Scientist: The starting design is an antibody Fv, and its target is a bacterial reactive intermediate/imine deaminase.

Target sequence: MVRKQIRPETGPKSVGPYSMGLLIDNTVYVSGQLPIDATSNLVAEDIVKQTIQTIENMEHILEASGLSLSDVVKTTVYLTDFEDFDKMNQMYAIYFSYPYPARSCIEVSRLPKNAKISIECVAIAREDMEFEEEDDEACEGCCCD

Starting design: VH: QVQLQESGPGLVKPSETLSLTCTVSGFSISLADLHWVRQAPGKGLEWLGVIDRNGKTVYNTPFTSRLTISVDTSKNQFSLKLSSVTAADTAVYYCARESSSNLAHWGQGTLVTVSS VL: EIVLTQSPDFQSVTPKEKVTITCRASQSVENKLHWYQQKPDQSPKLLIKHAFILQSGIPSRFSGSGSGTDFTLTINSLEAEDAATYYCQQNGSKPWTFGQGTKLEIK

Computed backbone of the complex, before any changes:
Amino acid sequence: MVRKQIRPETGPKSVGPYSMGLLIDNTVYVSGQLPIDATSNLVAEDIVKQTIQTIENMEHILEASGLSLSDVVKTTVYLTDFEDFDKMNQMYAIYFSYPYPARSCIEVSRLPKNAKISIECVAIAREDMEFEEEDDEACEGCCCD
Amino acid sequence: QVQLQESGPGLVKPSETLSLTCTVSGFSISLADLHWVRQAPGKGLEWLGVIDRNGKTVYNTPFTSRLTISVDTSKNQFSLKLSSVTAADTAVYYCARESSSNLAHWGQGTLVTVSS
Amino acid sequence: EIVLTQSPDFQSVTPKEKVTITCRASQSVENKLHWYQQKPDQSPKLLIKHAFILQSGIPSRFSGSGSGTDFTLTINSLEAEDAATYYCQQNGSKPWTFGQGTKLEIK
């Protein structure tokens, strides 16, 4: 079974006991992304800019595993205010296309960094994609062979 | 950091095969869709084709009989072969990596001249 | 095949003026239109993605608008380093296509 942590070279880094993305065989699980830049700062107070950044952070993690937004099958959208739903949905529609991922949209009390939005997703590689497994070989030659 | 670099002969004789290699670093080519684009001197950009991360290719219509794009994952390289070249194939050739369904990362380009 | 027609082909412009470049697609590409800048002897550089989203690191004087078949690249308060050729490109269908280019020169 392939099990591999995914990290894009640029963008937000995890600051706790979780993976930004996790590849299990042909499935990628992406942690809830926030609208933050590489220095962990919110990009704006505005829901439109926050939605764009959140989806692009998610996209960069997918691309680090060879997937794209077209491979996403499930999203969960967290909003702190459903008055932002239509504006979020307009930006979401730019990045996702038919057939759309299954989606939940949930209003929550608060998000980390006082963000207005967070999105997590699950993506599935097409059957004809192949992934290299990471080698778990021990360090040799440190002492004796 | 994503980097791409084209290499190959700068001069190719008519009727022969133009062959170029793009060496990439900062990502595995098995994880990305990879494109070739060319630009004849003083002219605009022309998309040649793509090889996706599954090894499937799509070529621009004028090139379907002459163009081959392939990958060598062991060298982290992908290549272009264009057969039966003419002076009209003189151009700067660029390799590029697709990101967010657009071409955000380009090589420096290499000029190939088709001349006797 | 989707044909992209840019206008104008060439424009000589004064620094600090507003510049507008248009791109018309032969059929709808929705928001799947992107803008590139190319300076002499350099590779193209992505400026605007998805018609209106500014690429990271690109100055805010650049903006894009439009959807479907009619798109616009705008440079507010042109600077000398903006002298370049600009291309629109669509990825709504394969083959991917570029516009013929718009060359901007500084007066």

How does the antibody sit?

Colleague: Every structure and binding outcome here is computed, with nothing measured. Numbering runs sequentially along each chain, without an antibody scheme.

Heavy-chain L31 in CDR-H1 rests on target loop residue G66, whose backbone hydrogen-bonds to heavy-chain R53 in CDR-H2. In CDR-H3, heavy-chain S99 and S100 hydrogen-bond to target E63 and E59, respectively, on an acidic helix. Light-chain K49 forms a salt bridge with target E56, while light-chain H50, F52 and I53 in CDR-L2 cover a hydrophobic patch of target I52, M91, I94 and Y95.

Scientist: What happens with heavy-chain L31K and light-chain H50I together?

Colleague: The leucine touches target G66, and the histidine target I94. The mutant shows a large predicted loss, so the start remains the running best. It has no reliable placement on the target, leaving no contacts to interpret, and either change could be responsible.

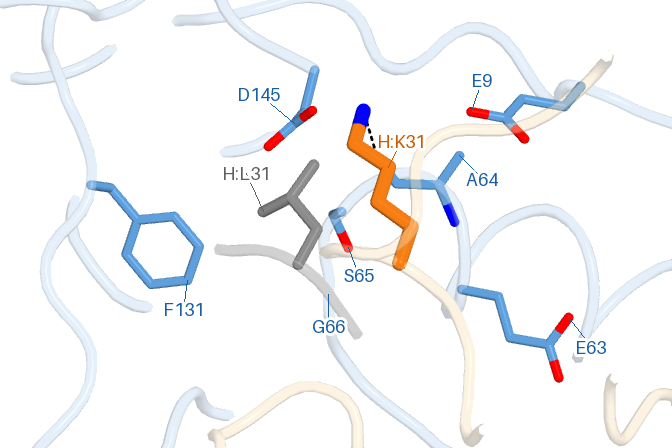
Heavy-chain L31K near target A64, S65 and G66, with the old side chain gray, the new one orange and target residues blue. The close-ups each come from a single predicted structure, whose polar contacts are dashed; a bond that most other predictions lack is treated as absent in the text.

Scientist: How about heavy-chain N54F with heavy-chain R97Y?

Colleague: The asparagine, in CDR-H2, grazes target R126 and D128, and the arginine, in CDR-H3, just reaches target E63. The score is about level, and neither change is kept. The phenylalanine lies against target R126, D128 and M129, the tyrosine finds no lasting contact, and heavy-chain L31 picks up target A64. Better packing may be offset by losing an arginine near an acidic surface, or both changes may matter little.

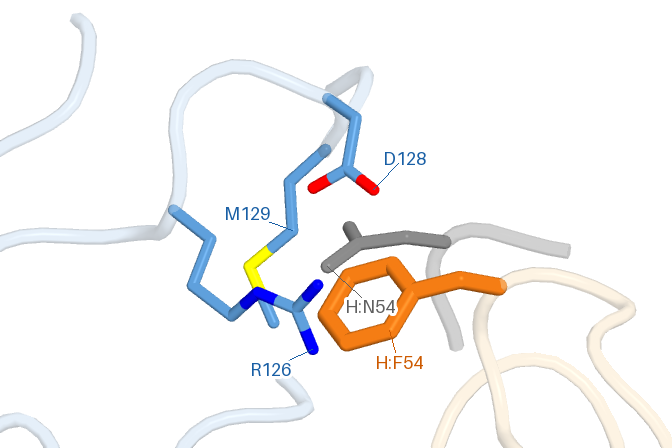
Heavy-chain N54F beside target R126, D128 and M129.

Scientist: And heavy-chain N54S with light-chain I53M?

Colleague: That asparagine only brushes target R126 and D128, whereas the isoleucine sits against target I52 and Y95. This mutant is expected to be a much weaker binder and is dropped. Its position is uncertain. I suspect flexible methionine fits the patch less well than branched isoleucine, but the serine could also contribute.

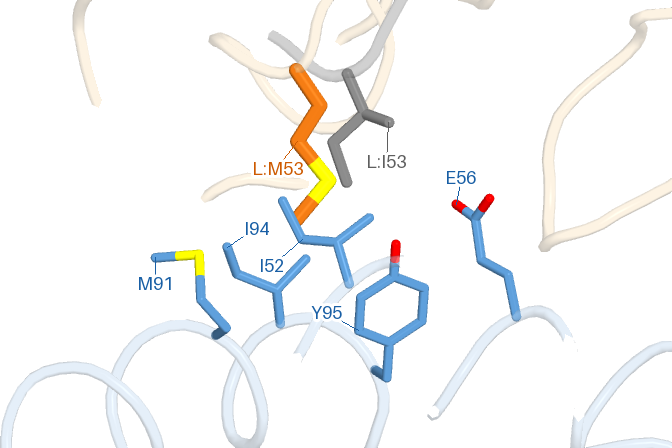
Light-chain I53M with target I52, I94 and Y95.

Scientist: What does light-chain F52Y do alone?

Colleague: The phenylalanine lies on target M91 and I94. Predicted binding is essentially unchanged, so the start stays. The tyrosine only skims target I94, perhaps because a hydroxyl is poorly suited to that greasy surface. Elsewhere, heavy-chain R53 gains a hydrogen bond to the backbone of target L67 but approaches the like charge of target R126, and the backbone of heavy-chain S100 bonds to target E59. These effects may cancel.

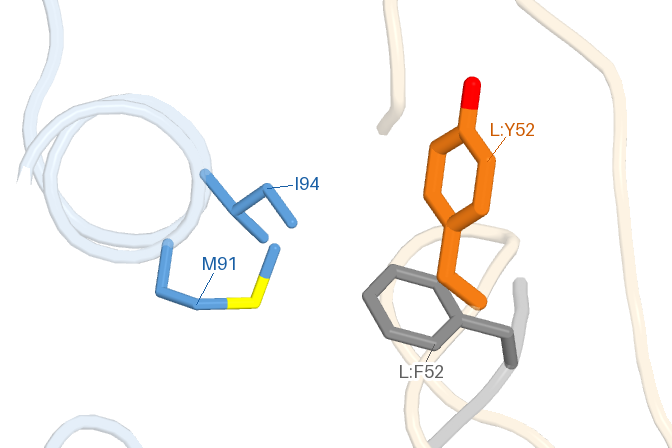
Light-chain F52Y beside target M91 and I94.

Scientist: What about light-chain K49W?

Colleague: This framework lysine makes the salt bridge to target E56. Replacing it is far inferior by the score, so it stays. No dependable binding geometry emerges. Tryptophan cannot supply the positive charge, which is a likely cause, though its bulk may also interfere.

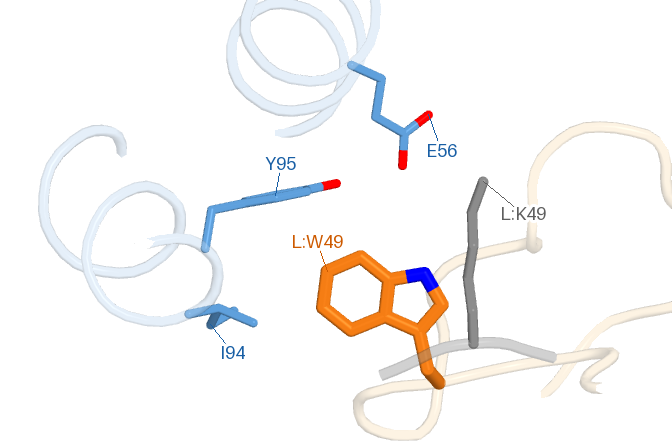
Light-chain K49W with target E56, I94 and Y95.

Scientist: Suppose heavy-chain L31Y, heavy-chain N54Y and light-chain N31H come together.

Colleague: Beforehand, the leucine touches target G66, heavy-chain N54 grazes target R126 and D128, and light-chain N31, in CDR-L1, grazes target I94. The result is a predicted gain, and all three enter the running best.

Heavy-chain Y31 spreads over target A64, S65 and G66 and hydrogen-bonds to the backbone of target E132. Heavy-chain Y54 covers target R126, D128 and M129, and heavy-chain R53 adds a bond to the backbone of target L67. Light-chain H31 has no persistent partner here. The broad tyrosine rings plausibly help by covering more surface, but the credit cannot be divided.

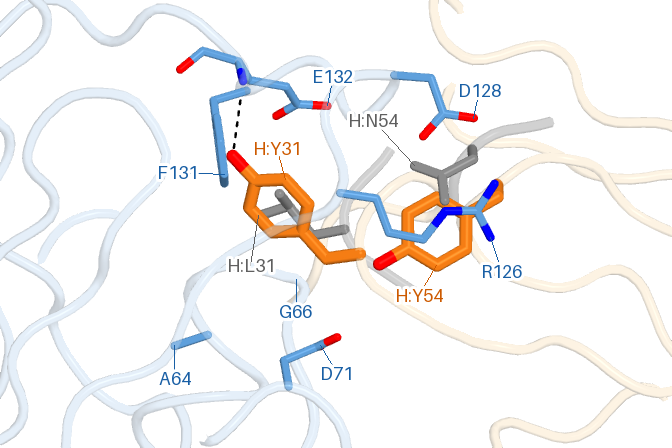
Heavy-chain L31Y and N54Y with target A64, G66, R126, D128 and E132.

Scientist: From there, what does heavy-chain Y31D do?

Colleague: It removes the ring lying across target A64 to G66 and the bond to target E132. A large predicted loss follows, and the tyrosine is retained. The mutant cannot be placed with confidence. Aspartate offers little packing surface, and its charge is probably unwelcome near target E63 and E130.

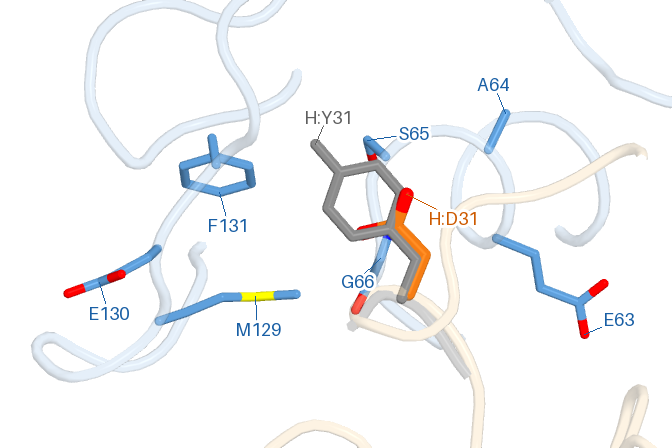
Heavy-chain Y31D, overlaid on the earlier design's pose, with target E63, A64, S65, G66 and E130.

Scientist: And heavy-chain Y54N with light-chain I53L?

Colleague: The tyrosine covers target R126, D128 and M129, and the isoleucine meets target I52 and Y95. By the score this pair is far inferior, and it is discarded. There is no trustworthy pose to inspect. Since the starting design docks with asparagine at heavy-chain 54, the patch may be sensitive even to leucine's different branching. Losing the ring could matter too.

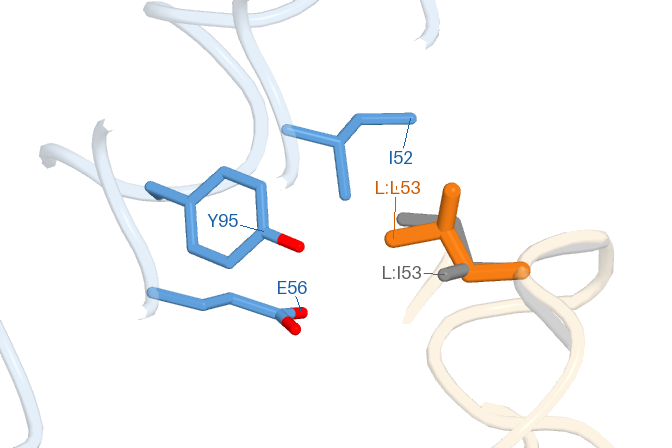
Light-chain I53L, overlaid on the earlier design's pose, with target I52, E56 and Y95.

Scientist: What comes of heavy-chain S28P?

Colleague: This CDR-H1 serine hydrogen-bonds to target E132. The mutant is expected to be a stronger binder and becomes the running best. Proline rests against that glutamate instead, and a salt bridge between heavy-chain R97 and target E9 disappears. Those contacts do not explain the gain. Proline restricts the backbone, so it may steady the loop in a useful shape.

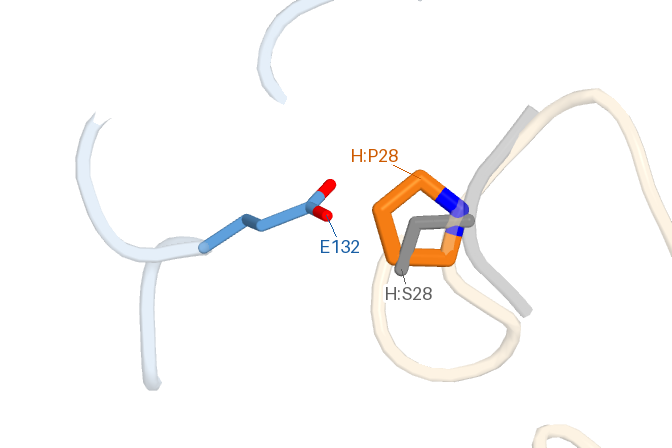
Heavy-chain S28P beside target E132.

Scientist: How does heavy-chain S100T fare?

Colleague: The serine hydrogen-bonds to target E59 through both backbone and side chain. The prediction hardly moves, so serine stays. Threonine leans on target E59 and makes a backbone hydrogen bond to target E63, apparently an even trade.

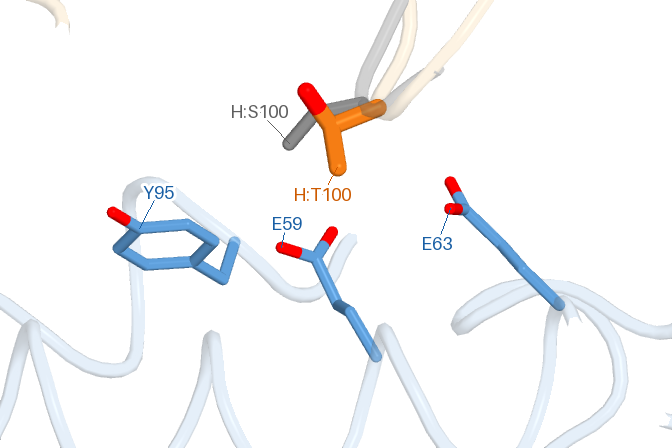
Heavy-chain S100T with target E59, E63 and Y95.

Scientist: What about light-chain H50I by itself?

Colleague: In the running best, the histidine contacts target I94 and Y95. The predicted loss is large, and the change is rejected. No convincing pose remains. A flat, partly polar ring seems to fit where a branched hydrocarbon does not, despite the hydrophobic neighbors. This change might therefore account for the earlier loss alongside heavy-chain L31K.

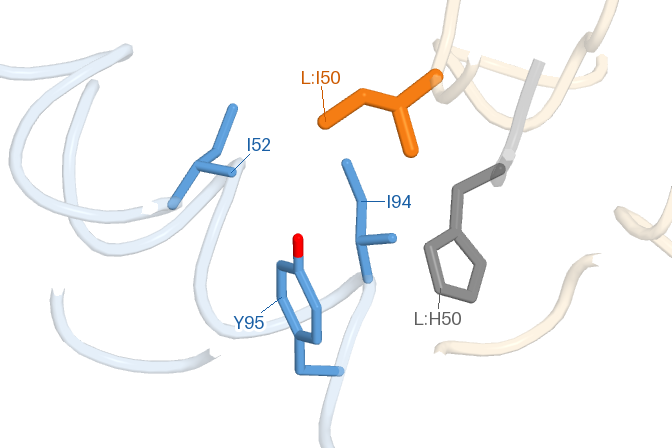
Light-chain H50I with target I52, I94 and Y95.

Scientist: And heavy-chain Y31S?

Colleague: The tyrosine now touches target A64, S65, G66 and M129 and bonds to the backbone of target E132. With serine, a much weaker binder is expected, so the running best stands. Serine reaches only target G66, and the antibody shifts. Heavy-chain P28 leaves target E132, heavy-chain R53 loses its bond to target G66, and light-chain H50 loses target Y95. Since neutral serine fares badly as well as aspartate, side-chain size probably helps seat the whole interface.

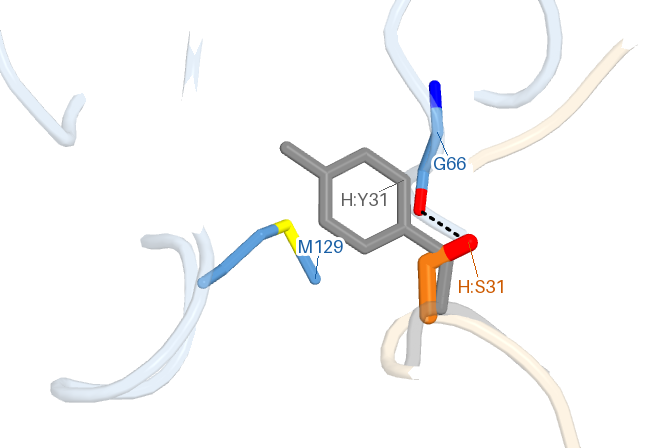
Heavy-chain Y31S with target G66 and M129, the earlier binder overlaid on the mutant's pose.

Scientist: What if heavy-chain P28M accompanies heavy-chain S100T?

Colleague: The proline rests on target E132, and the serine bonds to target E59. This combination is inferior by the score and is set aside. Methionine still touches target E132, while threonine lies against target E59 and Y95. Threonine alone is neutral in this same design, which points toward the loss of proline's rigidity, although the changes may interact.

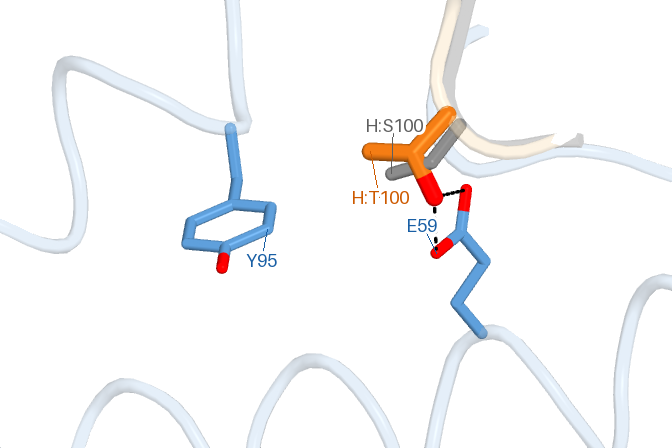
Heavy-chain S100T beside target E59 and Y95.

Scientist: How about heavy-chain I29V with heavy-chain S99Y?

Colleague: The isoleucine, in CDR-H1, has no stable target contact, and the serine hydrogen-bonds to target E63. The pair brings a predicted gain and joins the running best. Tyrosine hydrogen-bonds to target H60 and lies against both H60 and E63, while heavy-chain R97 loses a salt bridge to target E63. Valine has no regular partner either. Wider coverage of the helix is the likelier explanation, but an indirect effect of valine remains possible.

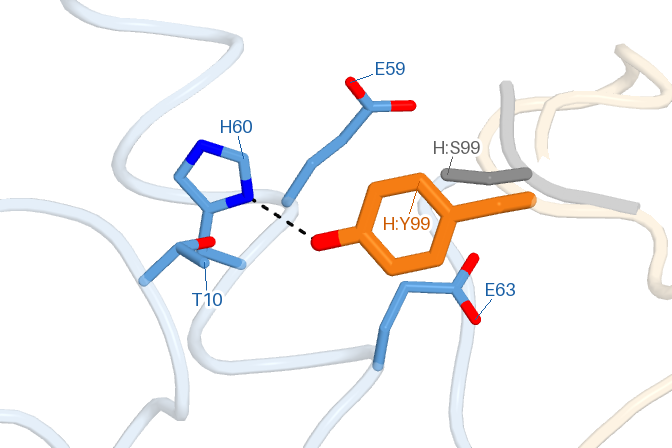
Heavy-chain S99Y with target E59, H60 and E63.

Scientist: What does heavy-chain V58T do?

Colleague: This CDR-H2 valine makes no sustained contact with the target. The mutant is comparable by the score and is not adopted. Threonine makes none either, so a similarly sized polar group probably has little to affect.

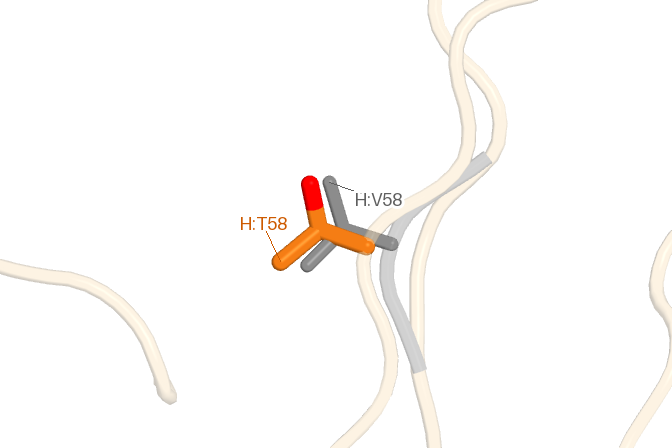
Heavy-chain V58T, with no target residue near enough to draw.

Scientist: And heavy-chain S100T on the current running best?

Colleague: Here the serine hydrogen-bonds to target E59, without its earlier backbone bond. The mutant is superior by the score and is carried forward. Threonine rests on target E59 and makes a backbone hydrogen bond to target E63, while heavy-chain Y54 regains contact with target D128. The same change is neutral earlier, so context matters. Perhaps serine now has less to give up, or neighboring heavy-chain Y99 positions the loop differently.

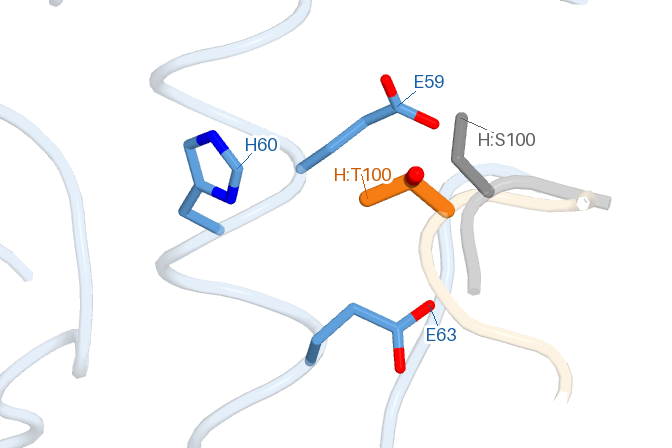
Heavy-chain S100T with target E59, H60 and E63.

Scientist: Which design is best overall?

Colleague: That one, which has a confidently modelled interface and a large predicted gain over the start. It carries heavy-chain S28P, I29V, L31Y, N54Y, S99Y and S100T, plus light-chain N31H.

Final design: VH: QVQLQESGPGLVKPSETLSLTCTVSGFPVSYADLHWVRQAPGKGLEWLGVIDRYGKTVYNTPFTSRLTISVDTSKNQFSLKLSSVTAADTAVYYCAREYTSNLAHWGQGTLVTVSS VL: EIVLTQSPDFQSVTPKEKVTITCRASQSVEHKLHWYQQKPDQSPKLLIKHAFILQSGIPSRFSGSGSGTDFTLTINSLEAEDAATYYCQQNGSKPWTFGQGTKLEIK

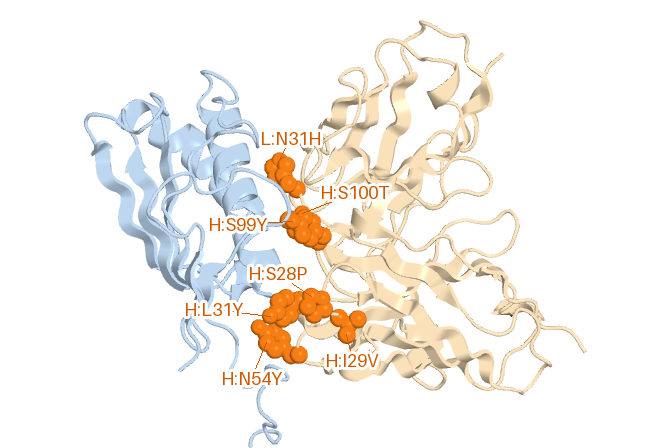
The whole final complex, with the target pale blue, the binder pale orange and side chains that differ from the start as orange spheres.

Scientist: So what does this target want from a binder?

Colleague: On the target's loops, the predictions favor broad aromatic side chains: heavy-chain Y31 over target G66 and the adjoining helix end, and, less certainly, heavy-chain Y54 over target R126, D128 and M129. Proline is preferred at heavy-chain 28. Along the acidic helix, they favor positive charges, with light-chain K49 pairing with target E56 and heavy-chain R53 with target E63. Heavy-chain Y99 and T100 add packing and hydrogen bonds there, though threonine helps only in the design already carrying heavy-chain V29 and Y99.

On the hydrophobic patch, they favor the original rings and branching of light-chain H50, F52 and I53. In the final model, light-chain H31 also touches target I94, and light-chain K32 hydrogen-bonds to target S97.

The predictions argue against a small or acidic residue at heavy-chain 31, tryptophan at light-chain 49 and isoleucine at light-chain 50. Even conservative replacements of light-chain I53 look risky, although that evidence comes only from paired changes. This patch appears to need a matching shape as well as hydrophobicity.